# Design review: a nanobody against a Nitrospira colicin D immunity protein domain

The nanobody covered a surface formed mainly by two helical stretches, one near each end of the target, a colicin D immunity protein domain-containing protein from Nitrospira sp. Leucines and methionines lay there among charged side chains. All structures and binding outcomes described here were computed, and none was measured.

Target sequence: MNYRTQLMKRIEALLSGQCSVEEFRENYYYYFLEEVPDDALDDDELYFFGDIQEMLDQTADDLDEEHRKHGWMSNEEYIAWVRKDLEAFLMGKYDPSGKEK

Starting nanobody, numbered sequentially along the chain: QVQLVESGGGLVQTGGSLRLSCAASGRTDDIGLMGWFRQAPGKEREFVSSIYRVVDLTFYANSVKGRFTISRDNAKNTVYLQMNSLKAEDTAVYYCAADDVASLETDEPSVYDYWGQGTQVTVSS

A model of the two together, with the target as the first chain:
């Protein structure tokens, strides 16, 4: 089962500049909602990948003041937000000490 | 696919320093994770350090924390391992490894799809 890997590859392509936010919306948003079974991911993964999908609904290039007041992001701000969210996710999951502590 | 070439190994006295390099070539835009492993004679290959490409996170085995530093130069597709305060127990063949995604178990050799041929580090007293 490779759903986690496929979601991660799409996020990495966005963060590395290999795809635009618009391409990411087409390739990630619908993949997560329509192709990934709910039982393929654990709860932490569902929250992480789901947050990334949900924030796309509040992301646009041409924001006005009303969008800004309601927490909308530009595409550039979205990419920075995703990078920080991925860092937090990886920090929360990784224990390099071999489970000693 | 991807080729990894290590360099910088050699013989050094206890307390000395070495800097290892790992240059990646081929389809390097798919690499999301790079790491260093080492294997001493008669022992299993063990994790040393890892670094993600798209986020600013690094990890270290407890035995090298504070002495070794991993870094990257994405423009050159190269990862470095600065090894300071070397000890006899650091003697091993050091392997560079890479994987095409930001995996969660960066200390597991089975996560990495690509491996270099290794460079010998020998620490003598």
């Amino acid at each position: 089962m490779n759903y986690r890997t496929q979601l991660m590859k799409r996020i990495e392509a966005l963060l590395s500049g290999q795809c635009s936010v618009e391409e990411f919306r087409e390739n990630y948003y619908y993949y997560f909602l329509e192709e990934v079974p709910d039982d393929a991911l654990d709860d932490d993964e569902l929250y992480f990948f789901g947050d990334i999908q949900e924030m796309l609904d509040q992301t646009a290039d041409d924001l006005d003041e009303e969008h800004r007041k309601h927490g909308w992001m530009s595409n550039e701000e979205y990419i920075a937000w995703v990078r920080k969210d991925l860092e937090a996710f990886l920090m929360g999951k990784y224990d390099p000490s071999g489970k000693e502590k | 696919q991807v080729q990894l070439v290590e360099s910088g190994g050699g013989l050094v006295q206890t307390g000395g320093s070495l800097r290892l390099s790992c240059a990646a070539s081929g389809r390097t835009d798919d690499i999301g994770l790079m790491g260093w492993f080492r294997q001493a004679p008669g022992k299993e290959r063990e994790f040393v350090s890892s670094i993600y490409r798209v986020v600013d996170l690094t990890f270290y085995a407890n035995s090298v924390k504070g002495r070794f530093t991993i870094s990257r130069d994405n423009a050159k597709n190269t990862v470095y391992l600065q090894m300071n305060s070397l000890k006899a127990e650091d003697t091993a063949v050091y392997y560079c490894a890479a994987d095409d995604v930001a995996s969660l178990e960066t200390d597991e050799p089975s996560v990495y799809d690509y491996w270099g041929q290794g460079t010998q580090v020998t620490v003598s007293s």

In the binder's CDR2 loop, Tyr52, Val55, Leu57 and Phe59 lay along the target between Leu86 and Tyr94, while Val54 met target Glu12, Leu15 and Arg83. In CDR3, Val101 and Ala102 sat on the target's N-terminal helix, and Leu104 touched target Arg4, Phe89 and Leu90. CDR1 contributed a backbone hydrogen bond between Asp29 and target Gln18. Each mutant was made from, and compared with, the best design so far, called the working design.

## 1. S103V

Binder Ser103, in CDR3, had no lasting contact with the target. Swapping it for valine tightened the predicted hold, and the mutant became the working design.

Val103 only grazed target Leu90. Elsewhere, binder Arg53 gained a salt bridge to target Glu12, while binder Asp29 lost its hydrogen bond and binder Leu57 left target Leu90. The branched valine may have helped by restricting the loop's shape.

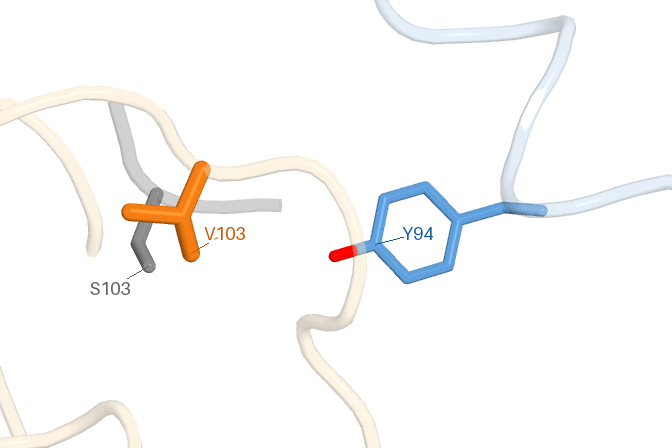
S103V near target Tyr94, with the old side chain gray, the new one orange and the target blue. Dashes in these pictures mark polar contacts in a single prediction; the discussion ignores those that don't recur across predictions.

## 2. M34T

Binder Met34, in CDR1, made no steady target contact. Threonine gave an equivalent predicted binder and was not kept.

Thr34 also stayed off the target. The bridge from binder Arg53 to target Glu12 disappeared without evident cost, suggesting that it mattered little.

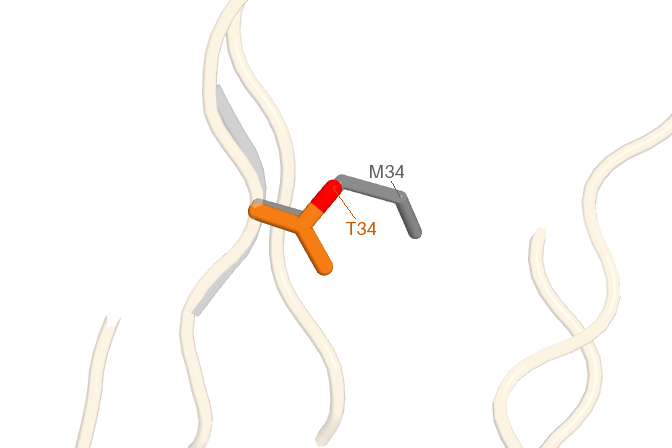
M34T, with no target residue close enough to be drawn.

## 3. Y52F and V103P

Binder Tyr52 rested against target Leu90, which binder Val103 brushed. Together, the swaps appeared severely detrimental to predicted binding, and both were dropped.

Phe52 still met target Leu90, and Pro103 formed a backbone hydrogen bond with target Tyr94. Among other shifts, binder Ala102 and Leu104 lost their packing against Leu90. Either the missing hydroxyl or proline's constraint on the loop could have been responsible.

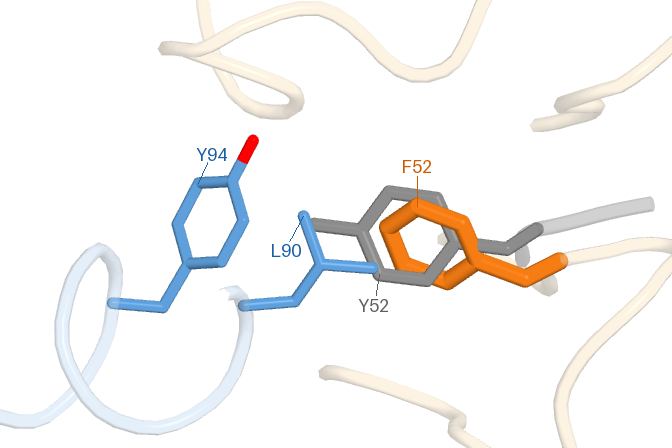
Y52F with target Leu90 and Tyr94.

## 4. D107M

Binder Asp107, in CDR3, had no regular partner on the target. According to the model, methionine here decreased binding, so aspartate stayed.

Met107 lay against target Asp95 and Pro96, and CDR2 gained packing on target Leu90 and Met91. These added contacts did not explain the decline, which may have reflected the lost charge.

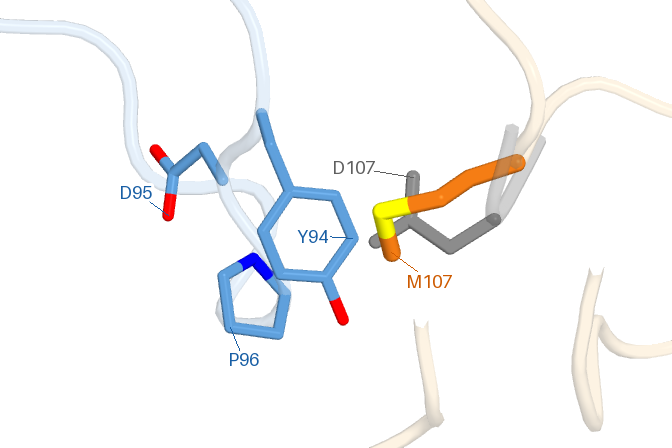
D107M with target Tyr94, Asp95 and Pro96.

## 5. E105T

Binder Glu105, also in CDR3, did not engage the target steadily. With threonine, binding was expected to be much weaker than the working design's, and the swap was discarded.

Thr105 found no partner either. Binder Arg53 lost its salt bridge, but that had been harmless in M34T. Possibly the loop needed a negative charge here or tolerated a β-branched residue poorly.

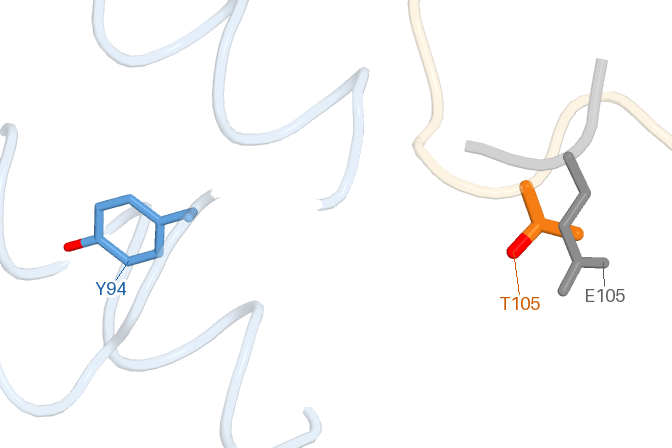
E105T near target Tyr94.

## 6. E105D

The same binder glutamate, free of steady target contacts, was shortened to aspartate. The modelled hold was neither tighter nor looser, and Glu105 remained.

No contacts changed. Set beside the threonine result, this suggested that charge mattered more than length.

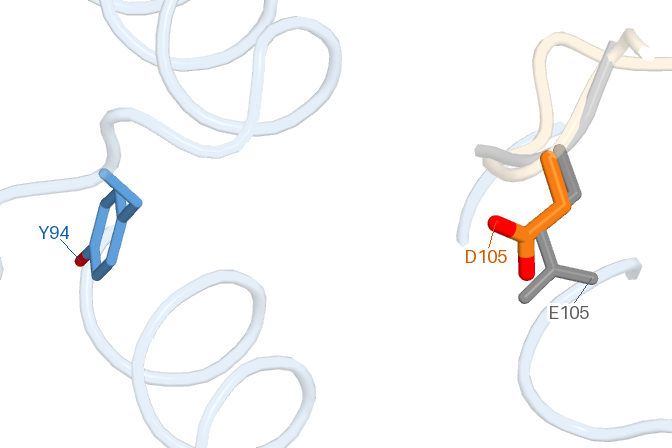
E105D near target Tyr94.

## 7. L104R

Binder Leu104, in CDR3, leaned on target Leu90. Arginine made the nanobody a better predicted binder and was carried forward.

Arg104 formed salt bridges with target Asp42, Asp44 and Glu45 while packing against Phe89 and Leu90, and binder Leu57 returned to target Leu90. Arginine probably suited the spot because its hydrocarbon stem could stand in for leucine while its positive tip reached the acidic cluster.

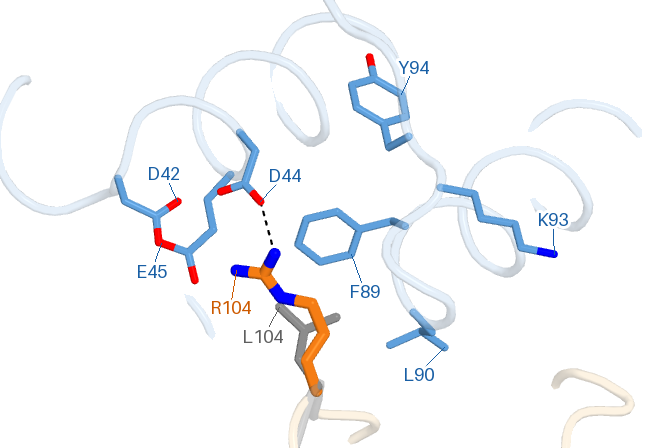
L104R with target Asp42, Asp44, Glu45, Phe89, Leu90, Lys93 and Tyr94.

## 8. D99E and T106S

Neither Asp99 nor Thr106, in the binder's CDR3, touched the target consistently. The paired swaps appeared beneficial to computed binding, and both entered the working design.

The new residues also lacked steady contacts, although binder Phe59 now settled against target Met91. An indirect adjustment of the loops was plausible, but neither swap could be credited alone.

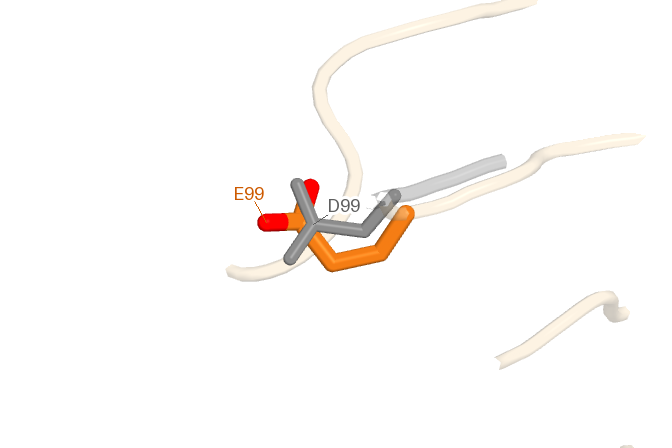
D99E, with no target residue near enough to be shown.

## 9. F59M

Binder Phe59, in CDR2, sat against target Met91. In the model, methionine left binding essentially unaffected, and it was not adopted.

Met59 reached both Met91 and Tyr94 of the target. A flexible hydrophobic side chain apparently served about as well as the ring.

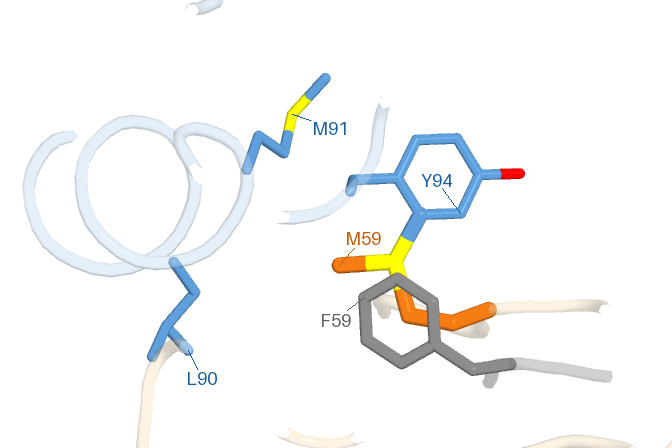
F59M with target Leu90, Met91 and Tyr94.

## 10. G32N

Binder Gly32, in CDR1, made only glancing contact with target Glu12. The asparagine mutant was expected to bind more weakly, so glycine was retained.

Asn32 packed against Glu12 and hydrogen-bonded to it, but binder Ala102 lost contact with target Met8. The added side chain may have crowded CDR3, costing more than the new bond returned.

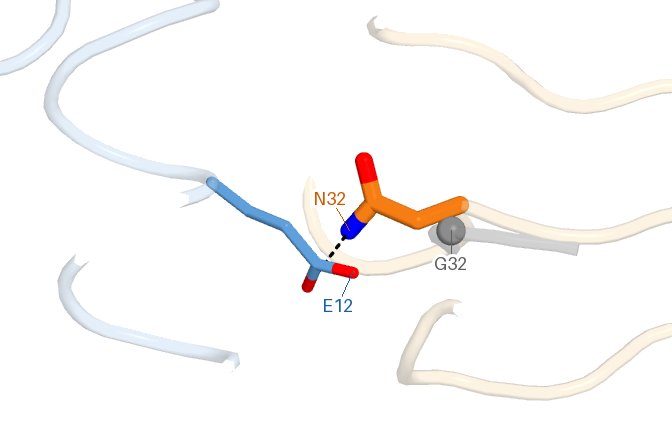
G32N with target Glu12.

## 11. Y52L

Binder Tyr52, the CDR2 residue resting on target Leu90, was changed to leucine. The predicted hold became far looser, and the mutant was set aside.

Leu52 still met Leu90, but binder Val54 lost its backbone hydrogen bond to target Arg83, and binder Ala102 came off target Met8. Hydrophobic contact alone seemed insufficient to support the surrounding interface.

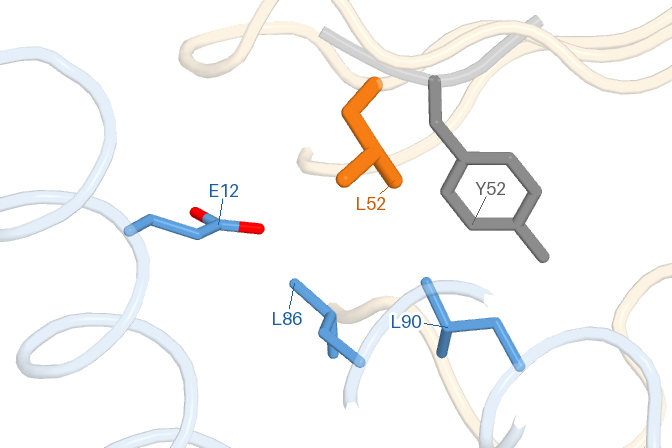
Y52L with target Glu12, Leu86 and Leu90.

## 12. Y52P

Proline next replaced binder Tyr52, the neighbour of target Leu90. It made a much poorer predicted binder than the working design and was not kept.

The pose shifted, leaving Pro52 just brushing target Arg83 and Glu87. Binder Phe59, Ala102 and Arg104 lost their packing on target Met91, Met8 and Leu90, respectively. Besides removing the tyrosine side chain, proline may have distorted the backbone.

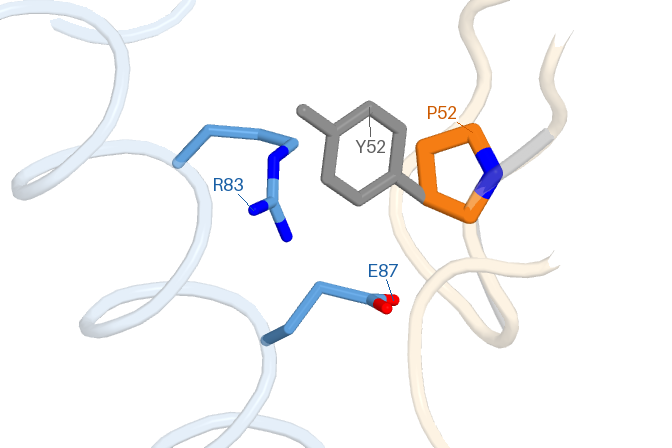
Y52P with target Arg83 and Glu87, the old binder laid onto the new pose.

## 13. Y52F

This swap removed only the hydroxyl from binder Tyr52, whose side chain lay on target Leu90. It appeared highly detrimental to modelled binding, and tyrosine stayed.

Phe52 kept the Leu90 contact, yet the pose moved. Since phenylalanine, leucine and proline all lack the hydroxyl, that group probably helped set the binding geometry, although no hydrogen bond from it to the target was identified.

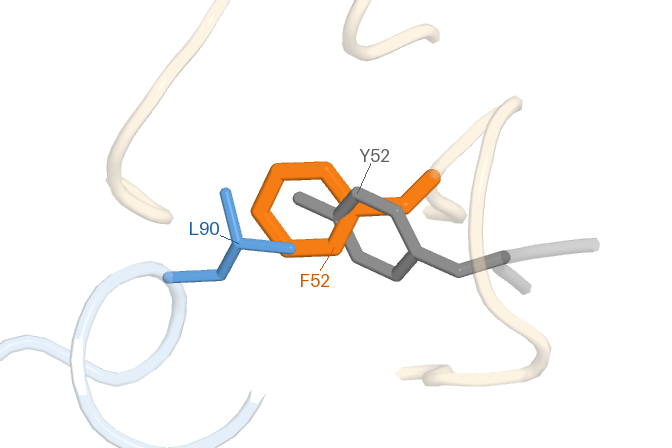
Y52F with target Leu90.

## 14. R104Y

In the working design, binder Arg104 bridged to target Asp42 and Glu45 and lay against Phe89 and Leu90. According to the model, tyrosine decreased binding, so arginine was retained.

Tyr104 made no salt bridges and only skimmed Phe89 and Leu90. A neutral, rigid ring apparently replaced neither arginine's charge nor its packing.

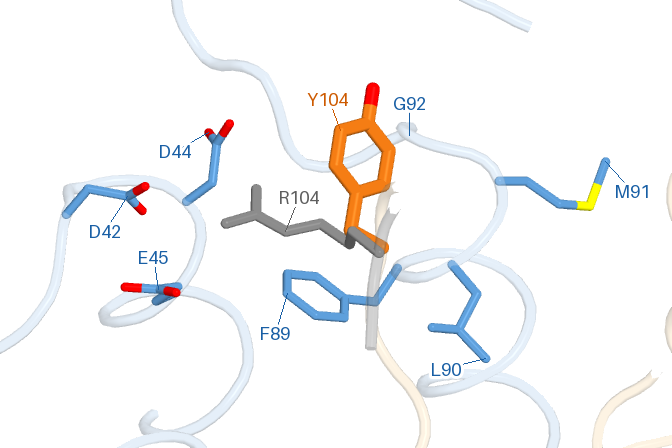
R104Y with target residues including Asp42, Asp44, Glu45, Phe89 and Leu90.

## 15. D29M

Binder Asp29, in CDR1, lightly touched target Gln18. With methionine, expected binding was on par with that of the working design, which stayed unchanged.

Met29 had no lasting target contact, suggesting that this edge of the interface contributed little.

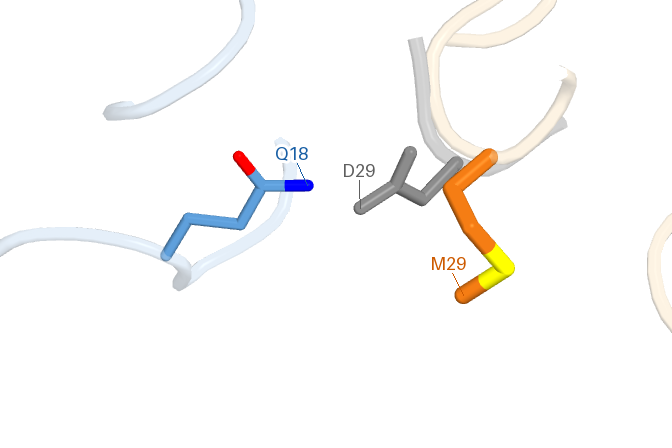
D29M near target Gln18.

## 16. V54Q and F59V

In CDR2, binder Val54 nestled against target Glu12 and Leu15 and made a backbone hydrogen bond to Arg83, while binder Phe59 covered target Met91. The two swaps loosened the predicted hold greatly, and neither was kept.

Gln54 preserved the hydrogen bond and the Glu12 contact but lost Leu15, and Val59 scarcely reached Met91. Reduced hydrophobic packing was the likely cause, though the share of each swap remained unknown.

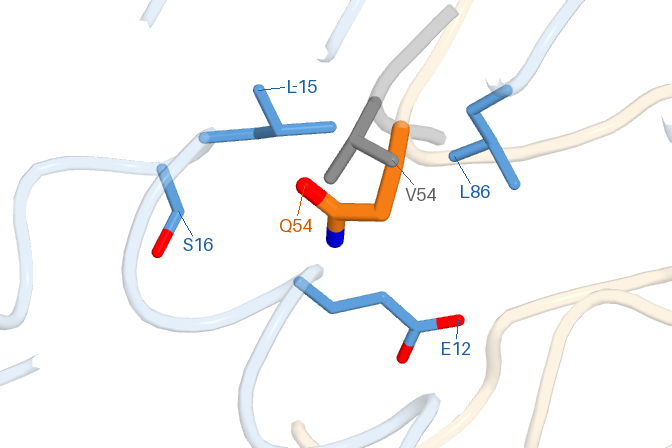
V54Q with target Glu12, Leu15, Ser16 and Leu86.

## 17. D56R

Binder Asp56, in CDR2, was in marginal contact with target Glu87. Arginine yielded a comparable predicted binder and was not carried forward.

Arg56 likewise only grazed Glu87. Despite the opposite charges, no salt bridge formed, which may explain the lack of benefit.

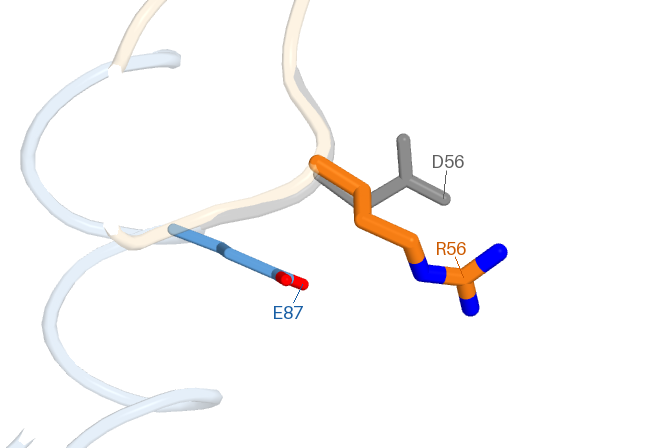
D56R with target Glu87.

## 18. A102M

Binder Ala102, in CDR3, fitted against target Met8 and Leu90 and made a backbone hydrogen bond to Glu12. Methionine appeared detrimental to predicted binding, and alanine stayed.

Met102 kept those interactions and added packing on target Glu12 and Leu86, so the contacts did not account for the result. The larger side chain may have been strained in the space between the helices.

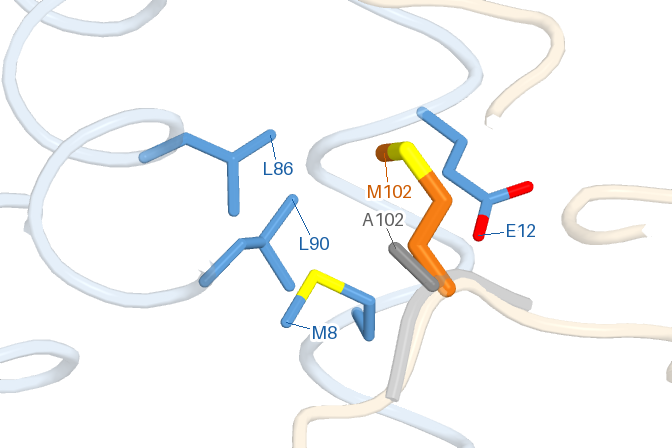
A102M with target Met8, Glu12, Leu86 and Leu90.

## The final design and what the target wants

The best design was mutant 8, carrying D99E, S103V, L104R and T106S, all in CDR3. It was predicted to bind far better than the starting nanobody, and its interface was modelled with confidence.

Final sequence: QVQLVESGGGLVQTGGSLRLSCAASGRTDDIGLMGWFRQAPGKEREFVSSIYRVVDLTFYANSVKGRFTISRDNAKNTVYLQMNSLKAEDTAVYYCAAEDVAVRESDEPSVYDYWGQGTQVTVSS

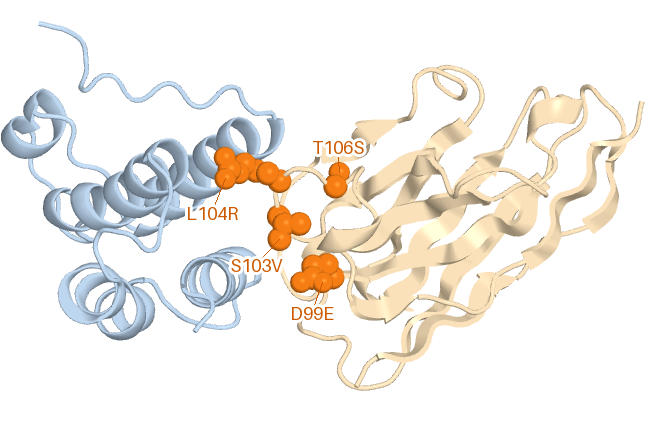
The final complex, with the target pale blue, the binder pale orange and the side chains that differ from the start as orange spheres.

The predictions favored a largely hydrophobic interface across both helices, carried by binder Tyr52, Val54, Val55, Leu57 and Phe59 in CDR2 and Val101, Ala102 and Arg104 in CDR3. The clearest preferences were for tyrosine, with its hydroxyl, at binder position 52, and for arginine at 104, which joined packing on target Phe89 and Leu90 to salt bridges with target Asp42 and Glu45.

Elsewhere in the binder, they favored small residues at 32 and 102, valine over serine at 103, and acidic residues at 105 and 107, even without steady target contacts. Position 59 accepted phenylalanine or methionine, and Glu99 and Ser106 were supported only as a pair.

The predictions argued against replacing binder Tyr52, neutralizing 104 or 105, or combining a polar residue at 54 with a small one at 59. Extra contact was an unreliable guide: the swaps at 32, 102 and 107 each touched more of the target and each lowered predicted binding.